Q: The target is an RNA polymerase sigma-70 region 4 domain-containing protein from Enterococcaceae.

Target sequence: MLKDNGRYSLSEIEFCLKNKSVLQQRAEATGNMSATVETVIDAENCLSKANLTANQSVVLQLRWLYNFTLKECGNILGVSVEAVRQSENSAKIKIQKVLDVWNEELLING

Starting antibody Fv: VH: QVQLKESGPGLVAPSQSLSITCTVSGFSLTDYDVHWVRQPPGKGLEWLGVIEGDGSTDYNSALMSRLSINRDNSKSQVFLKLNSLQTDDTAIYYCARDQGWPQNLLSYWGQGTLVTVSA VL: DIQMTQSPASLSASVGETVTITCRASENILDFLAWYQHKQGKSPQLLVYNADNLAEGVPSRFSGSGSGTQFSLKINSLQPEDFGSYYCQHHLLYPFTFGGGTKLEIK

A model of the two together, with the target as the first chain:
């Protein structure tokens, strides 16, 4: 679920995914799982609806979940740094389109 | 709910072409990738190819000269075509949708359709 | 193309035993490795993704491990419903490839 103000930004989605492991460990250790789990679930649902290509999705996993640099991703995937950057940027545009729809729906319904 | 269902010819002669239709419901073909997988009798699973939400395709390298994947978004249908059939193309053919995120995981499968290539 | 080599090709075990199936990639695929279960007469089902993440609804007696080029699927306390075939598949880059499969038979 989104927060009460009803808006997620792209940077919040990126933050949740980059910090998923830490956020989940903290929630388990404290036993207060509900809000943290919902935020990570919302971020992952956003990515599921973003219609990422296979390459875009792998790039975001390497960059956001595994915290590899652009150069490291390029070496892993056999492409240039510029290709990795462009793939990540294209993925961000698709994610933003999902957020724009979700945020508009919240304003209308909320 | 997400559903996929394959429909094929059952029996086809060698040297002819195979056409299989995957009819989907519960999602838009422009939002998700659809993959094709087959299993010959007594053998393992073989990935055939994919059509992505943007319409781009990728294929199994050994089959790409004979294989094409197309779709009709307005009918919610994906089509597999395999030319120049041989008897070892006999298999159960499946279509499957990816999970979205994390991607490239075949989480939704049709029931499969048996195609027999026999003279 | 990345080739997946799976062993053993077949395996017999008794209910309650622990079994391990292995998969080797011809190239480094990091942890982009999935395991599927395929029972005769049914569609394949995803068990594990990214090497060690259980798919939703999969019993905890299944576990995956490995990275790079070597991976394993472990089934603890084997149950009658676990017989069937198991396939690894890399999901890093197209074209995807499956391992040759392991047929698990219950004694």

A: Every structure and outcome discussed here is a computational prediction about the interface, not a measurement.

Q: Numbering each chain sequentially, what does light-chain L92P do?

A: It makes a far poorer predicted binder. This CDR-L3 leucine only grazes target V58 and L77, yet with proline the antibody cannot be placed reliably. So little contact hardly explains the loss; proline may distort the loop by restricting its backbone.

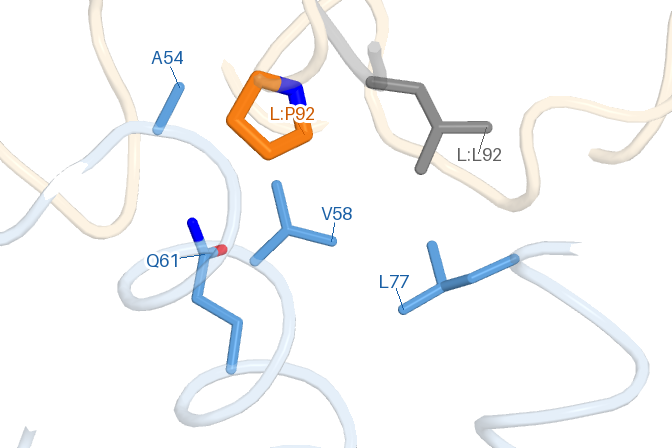
Light-chain L92P is overlaid on the earlier pose, with the old side chain gray, the new one orange and target A54, V58, Q61 and L77 blue. The close-ups each come from a single predicted structure, whose polar contacts are dashed; the text counts only contacts that most of the models share.

Q: What about serine there, light-chain L92S?

A: That candidate is a poorer predicted binder than the start, and its placement is also uncertain. A small polar group probably suits the hydrophobic surroundings of target V58 and L77 less well than leucine does.

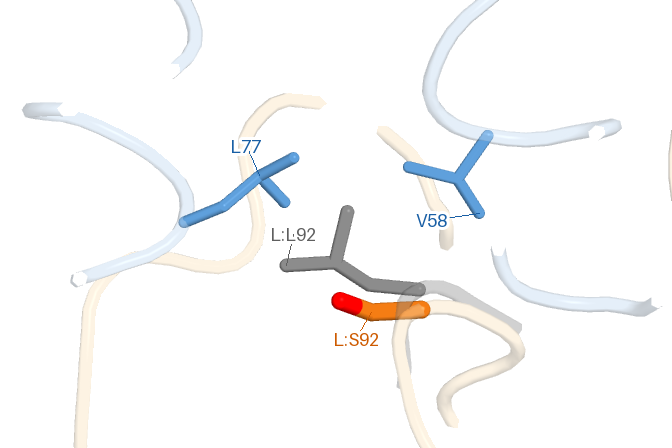
Light-chain L92S is shown with target V58 and L77.

Q: How do heavy-chain E52R and W101Q fare with light-chain N50S?

A: They give a far poorer predicted binder, with no dependable pose. In the starting design, heavy-chain W101 in CDR-H3 lies against target E44, L47, L52, S57, L60, Q61 and L65. Light-chain N50 hydrogen-bonds to target Q61 and Y66, while heavy-chain E52 has no consistent partner. Removing the large ring from that leucine-rich surface is a plausible cause, though the changes are not separated.

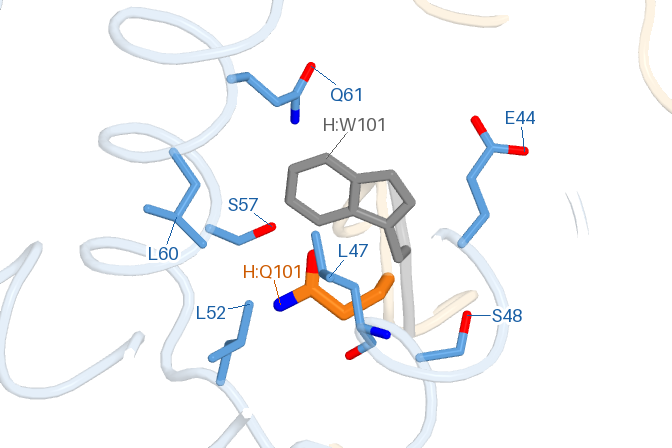
Heavy-chain W101Q is overlaid on the earlier pose among target E44, L47, L52, S57, L60 and Q61.

Q: And light-chain L92M?

A: Predicted binding is about the same, so the starting design remains the current lead. Methionine brushes target V58 and L77 as leucine does, and just reaches I76. Unlike serine, it preserves a sizeable hydrophobic side chain, which may be why it is tolerated.

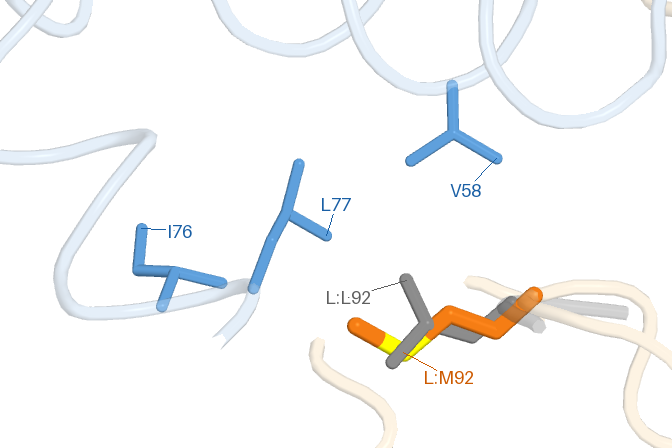
Light-chain L92M appears beside target V58, I76 and L77.

Q: What happens with light-chain N50P?

A: The candidate is a comparable predicted binder and is not kept. Proline at this CDR-L2 position gives up the hydrogen bonds to target Q61 and Y66 and makes no lasting contact instead. Those bonds apparently add little, perhaps because they only replace bonds to water.

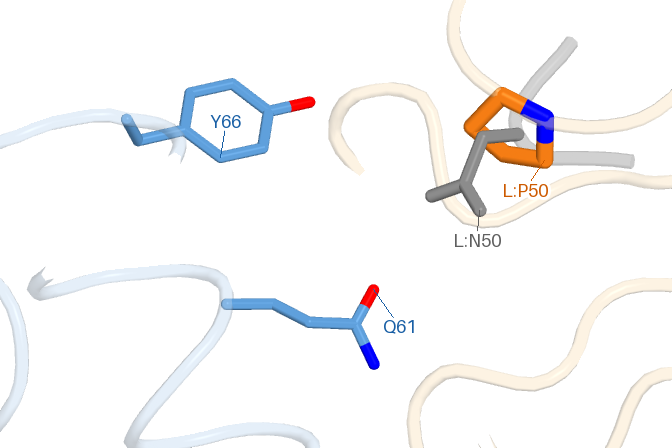
Light-chain N50P is shown with target Q61 and Y66.

Q: What does light-chain F32N do?

A: It yields a poorer predicted binder. The CDR-L1 phenylalanine rests against target V58, Q61, L62 and Y66, whereas the asparagine version has no trustworthy pose. A small amide likely cannot cover this mostly nonpolar patch as the ring does.

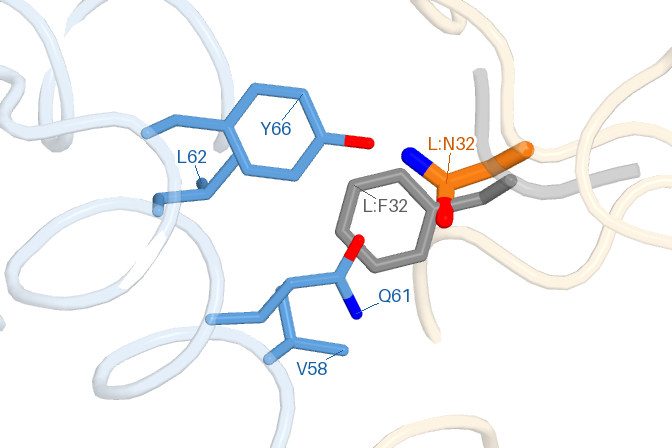
Light-chain F32N appears with target V58, Q61, L62 and Y66.

Q: How about heavy-chain D54A and P102E with light-chain H91Y?

A: This is a far poorer predicted binder, and where it sits is unclear. Beforehand, heavy-chain D54 in CDR-H2 has no regular contact, heavy-chain P102 in CDR-H3 grazes target Q61, and light-chain H91 in CDR-L3 grazes target V58. These contacts do not explain the drop, although altered loop shape could.

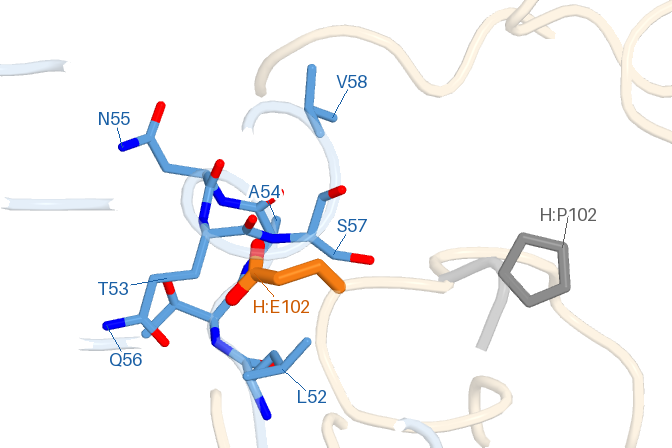
Heavy-chain P102E is overlaid on the earlier pose beside the target stretch from L52 to V58.

Q: And heavy-chain D54F, G100V and W101Y together?

A: The result is a far poorer predicted binder that cannot be positioned with confidence. In the current lead, heavy-chain D54 holds no steady contact, G100 just meets target S57, and heavy-chain W101 covers the leucine-rich surface. Tyrosine may be too small to replace tryptophan, or valine may strain a loop that glycine accommodates, but neither is tested alone.

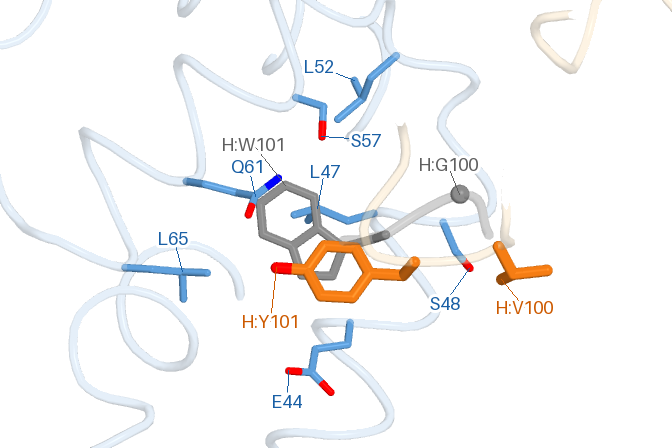
Heavy-chain W101Y and G100V are shown with target E44, L47, S48, L52, S57, Q61 and L65.

Q: What comes of heavy-chain D31E with light-chain F32L and L92T?

A: They make a far poorer predicted binder, without a reliable pose. Heavy-chain D31 in CDR-H1 originally only skims target N51. The light-chain changes remove the ring lying on target V58, Q61, L62 and Y66 and put a polar group at the position near V58 and L77. Both echo earlier single-change losses, so both may contribute.

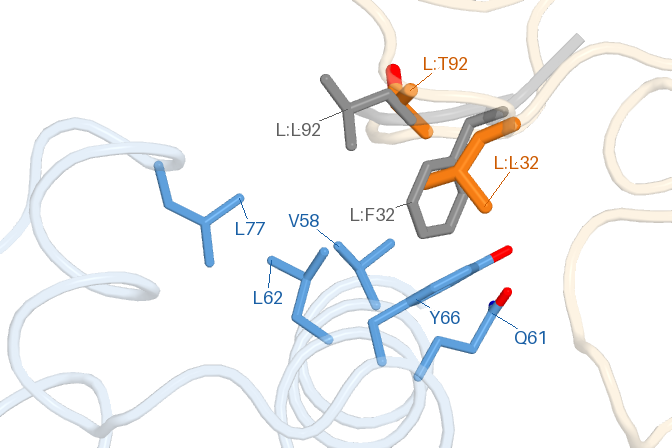
Light-chain F32L and L92T appear with target V58, Q61, L62, Y66 and L77.

Q: What about heavy-chain E52Y alone?

A: Predicted binding is essentially unchanged, and the start is still the current lead. Where the CDR-H2 glutamate has no stable partner, tyrosine lies against target T53 and A54 and hydrogen-bonds to the A54 backbone. Added contacts do not necessarily bring a net gain.

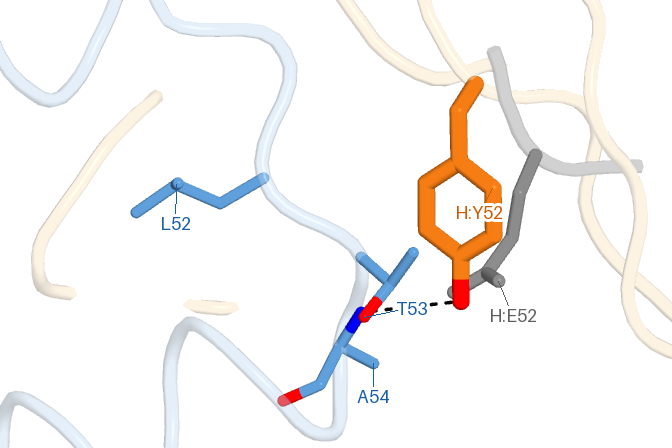
Heavy-chain E52Y is shown with target L52, T53 and A54.

Q: How does light-chain F96W fare?

A: It is a better predicted binder and becomes the current lead. The CDR-L3 phenylalanine makes no sustained contact, but the larger tryptophan reaches target A54, and the pose shifts. Heavy-chain N104 gains hydrogen bonds to target S57 and the L52 backbone, and light-chain L92 settles against target L77. The benefit may come partly from this reseating.

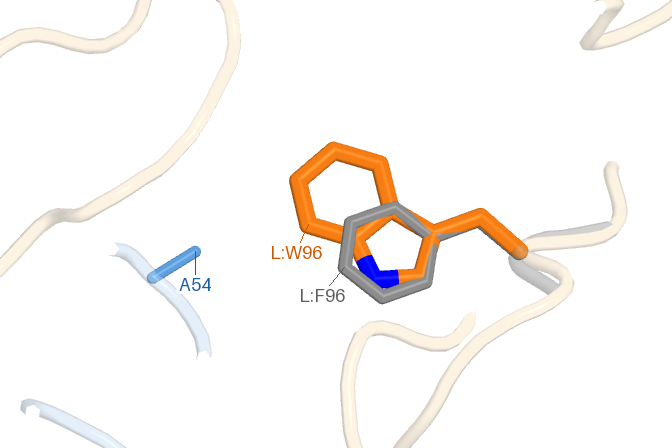
Light-chain F96W appears beside target A54, with the earlier binder overlaid on the candidate's pose.

Q: On that background, what does light-chain L30W do?

A: It gives a similar predicted binder and is not carried forward. The CDR-L1 leucine contacts target Y66, and tryptophan extends to F68 and I76 as well. Heavy-chain Y32 gains packing and a hydrogen bond with target N51. However, heavy-chain E52 loses its packing against target T53, and heavy-chain N104 its bond to the target L52 backbone, so gains and losses may cancel.

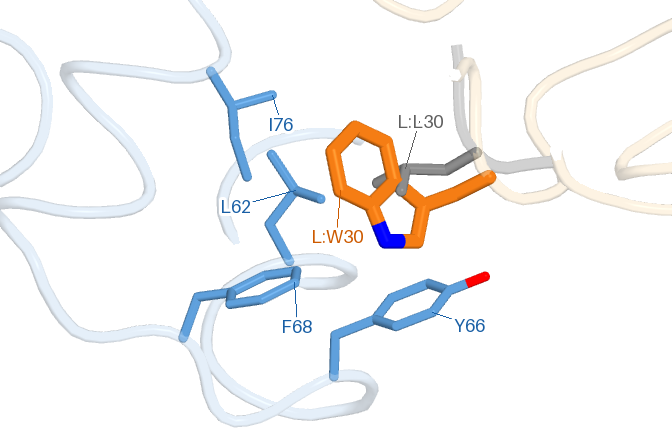
Light-chain L30W is shown with target L62, Y66, F68 and I76.

Q: And tyrosine there, light-chain L30Y?

A: This candidate is a better predicted binder and takes over as the current lead. Tyrosine also reaches beyond target Y66 to F68 and I76. Heavy-chain Y32 gains a hydrogen bond to target N51, and the light-chain D31 backbone gains one to target Y66. The smaller ring may cover this patch without the losses elsewhere that accompany tryptophan.

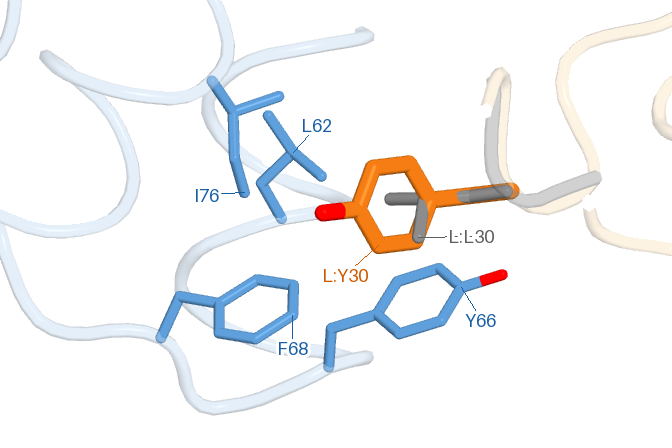
Light-chain L30Y is shown with target L62, Y66, F68 and I76.

Q: What happens on adding heavy-chain E52S and G100S with light-chain L93R?

A: They produce a better predicted binder, and all three enter the current lead. Heavy-chain S52 only brushes target T53, giving up glutamate's packing there and its hydrogen bond to target N55. Heavy-chain S100 contacts target S48 and bonds to its backbone, where glycine has no steady partner. Light-chain R93 keeps leucine's packing against target L77 and adds a hydrogen bond to the I76 backbone, consistent with arginine's long nonpolar stem and polar tip. The backbone bonds may help, but no single change can be credited.

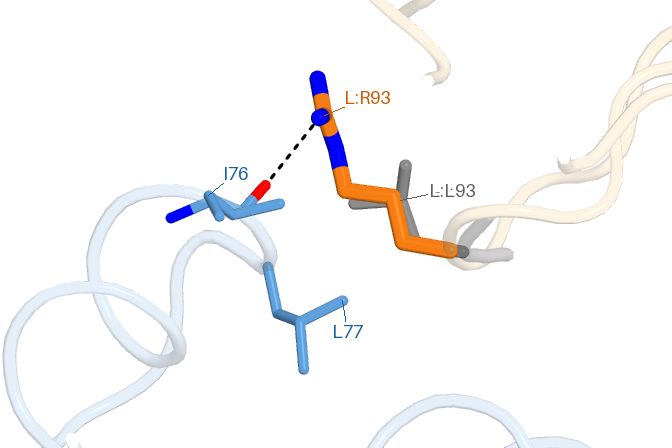
Light-chain L93R appears beside target I76 and L77.

Q: How about heavy-chain Y32M with light-chain D31A and L92R?

A: That is a far poorer predicted binder, so the current lead stands. In CDR-H1, methionine touches target N51 but loses tyrosine's hydrogen bond. Light-chain A31 scarcely reaches target Y66, which aspartate both contacts and bonds to. Light-chain R92 stays against target I76 and bonds to its backbone, but leaves L77.

Elsewhere, heavy-chain S100 trades target S48 for N51, and heavy-chain N104 loses its bond to the target L52 backbone. New bonds join the heavy-chain D31 backbone to target K94 and heavy-chain D98 to the target A54 backbone, apparently without compensating. Which change does most harm is unresolved.

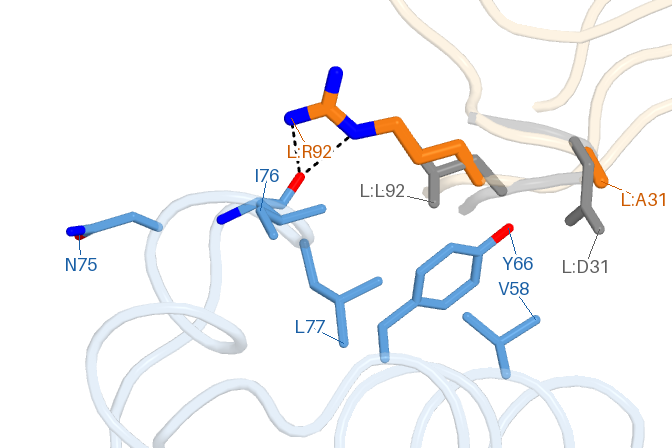
Light-chain L92R and D31A are shown with target V58, Y66, N75, I76 and L77.

Q: What does light-chain L92I do?

A: It leaves predicted binding about level, and leucine is retained. Leucine now lies against target I76 and L77, while isoleucine keeps only I76, and light-chain F32 gains contact with target Y66. As with methionine, a hydrophobic residue of similar size seems acceptable.

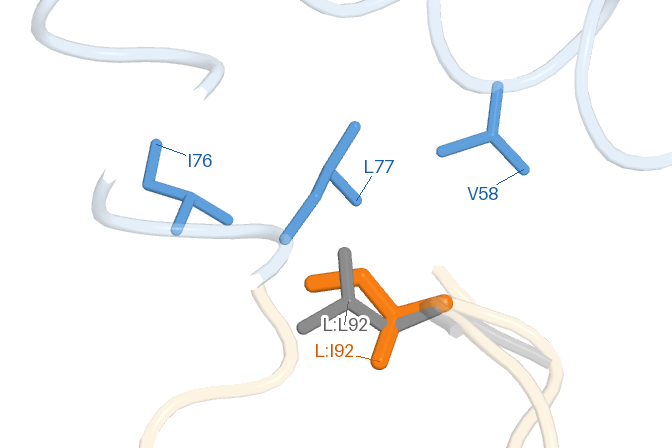
Light-chain L92I appears with target V58, I76 and L77.

Q: And restoring leucine with light-chain Y30L?

A: The candidate is a roughly equal predicted binder, so the current lead keeps tyrosine. Leucine holds target Y66 but gives up F68 and I76. The contacts do not explain why tyrosine helps earlier yet seems dispensable here; its value may depend on the changes adopted since.

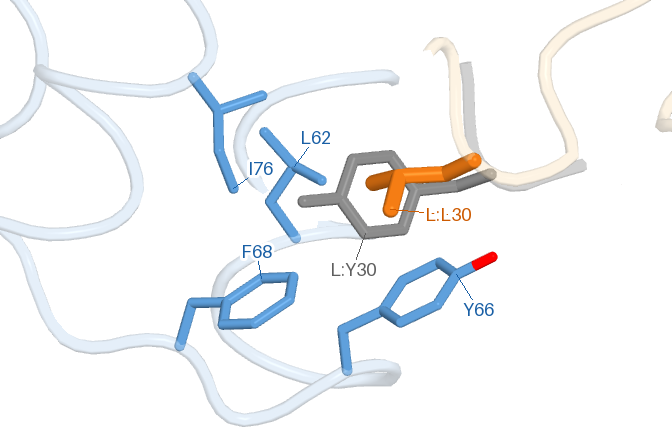
Light-chain Y30L is shown with target L62, Y66, F68 and I76.

Q: Which design comes out best overall?

A: It is the one carrying heavy-chain E52S and G100S with light-chain L30Y, L93R and F96W. It is a far better predicted binder than the start, with a confidently modelled interface.

Its sequence: VH: QVQLKESGPGLVAPSQSLSITCTVSGFSLTDYDVHWVRQPPGKGLEWLGVISGDGSTDYNSALMSRLSINRDNSKSQVFLKLNSLQTDDTAIYYCARDQSWPQNLLSYWGQGTLVTVSA VL: DIQMTQSPASLSASVGETVTITCRASENIYDFLAWYQHKQGKSPQLLVYNADNLAEGVPSRFSGSGSGTQFSLKINSLQPEDFGSYYCQHHLRYPWTFGGGTKLEIK

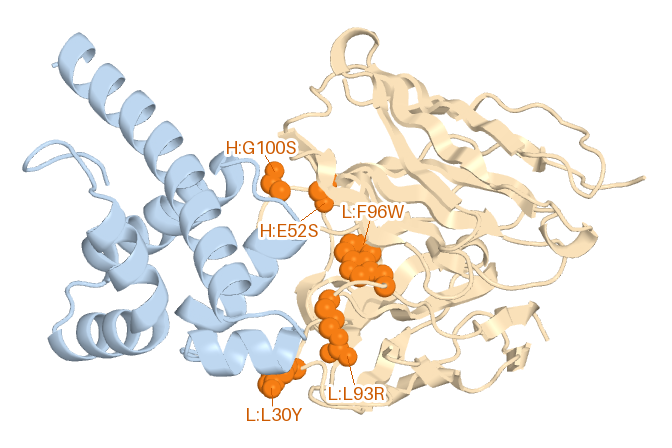
The whole final complex shows the target in pale blue and the binder in pale orange, with side chains that differ from the start as orange spheres.

Q: What does this target want from a binder?

A: The predictions favor aromatic rings on its nonpolar surfaces: heavy-chain W101 against target L47, L52, L60 and L65, light-chain F32 against target V58, Q61 and L62, and light-chain W96 against target A54. Light-chain position 92 suits leucine, methionine or isoleucine near target I76 and L77. Light-chain Y30 covers target Y66, F68 and I76, though its advantage appears to depend on context.

Around these, the favored design places hydrogen-bonding side chains. Heavy-chain Y32, D33, S100 and N104 bond to target N51 and the backbones of A54, S48 and L52, respectively. Light-chain D31 and R93 bond to target Y66 and the I76 backbone. Their individual worth is not isolated, and some bonds, like those of light-chain N50 in the start, seem expendable.

The predictions disfavor proline or serine at light-chain position 92 and asparagine at light-chain position 32. They also disfavor the combinations that replace heavy-chain W101 or P102, or strip the polar groups from heavy-chain Y32 and light-chain D31, although accompanying changes may share the blame.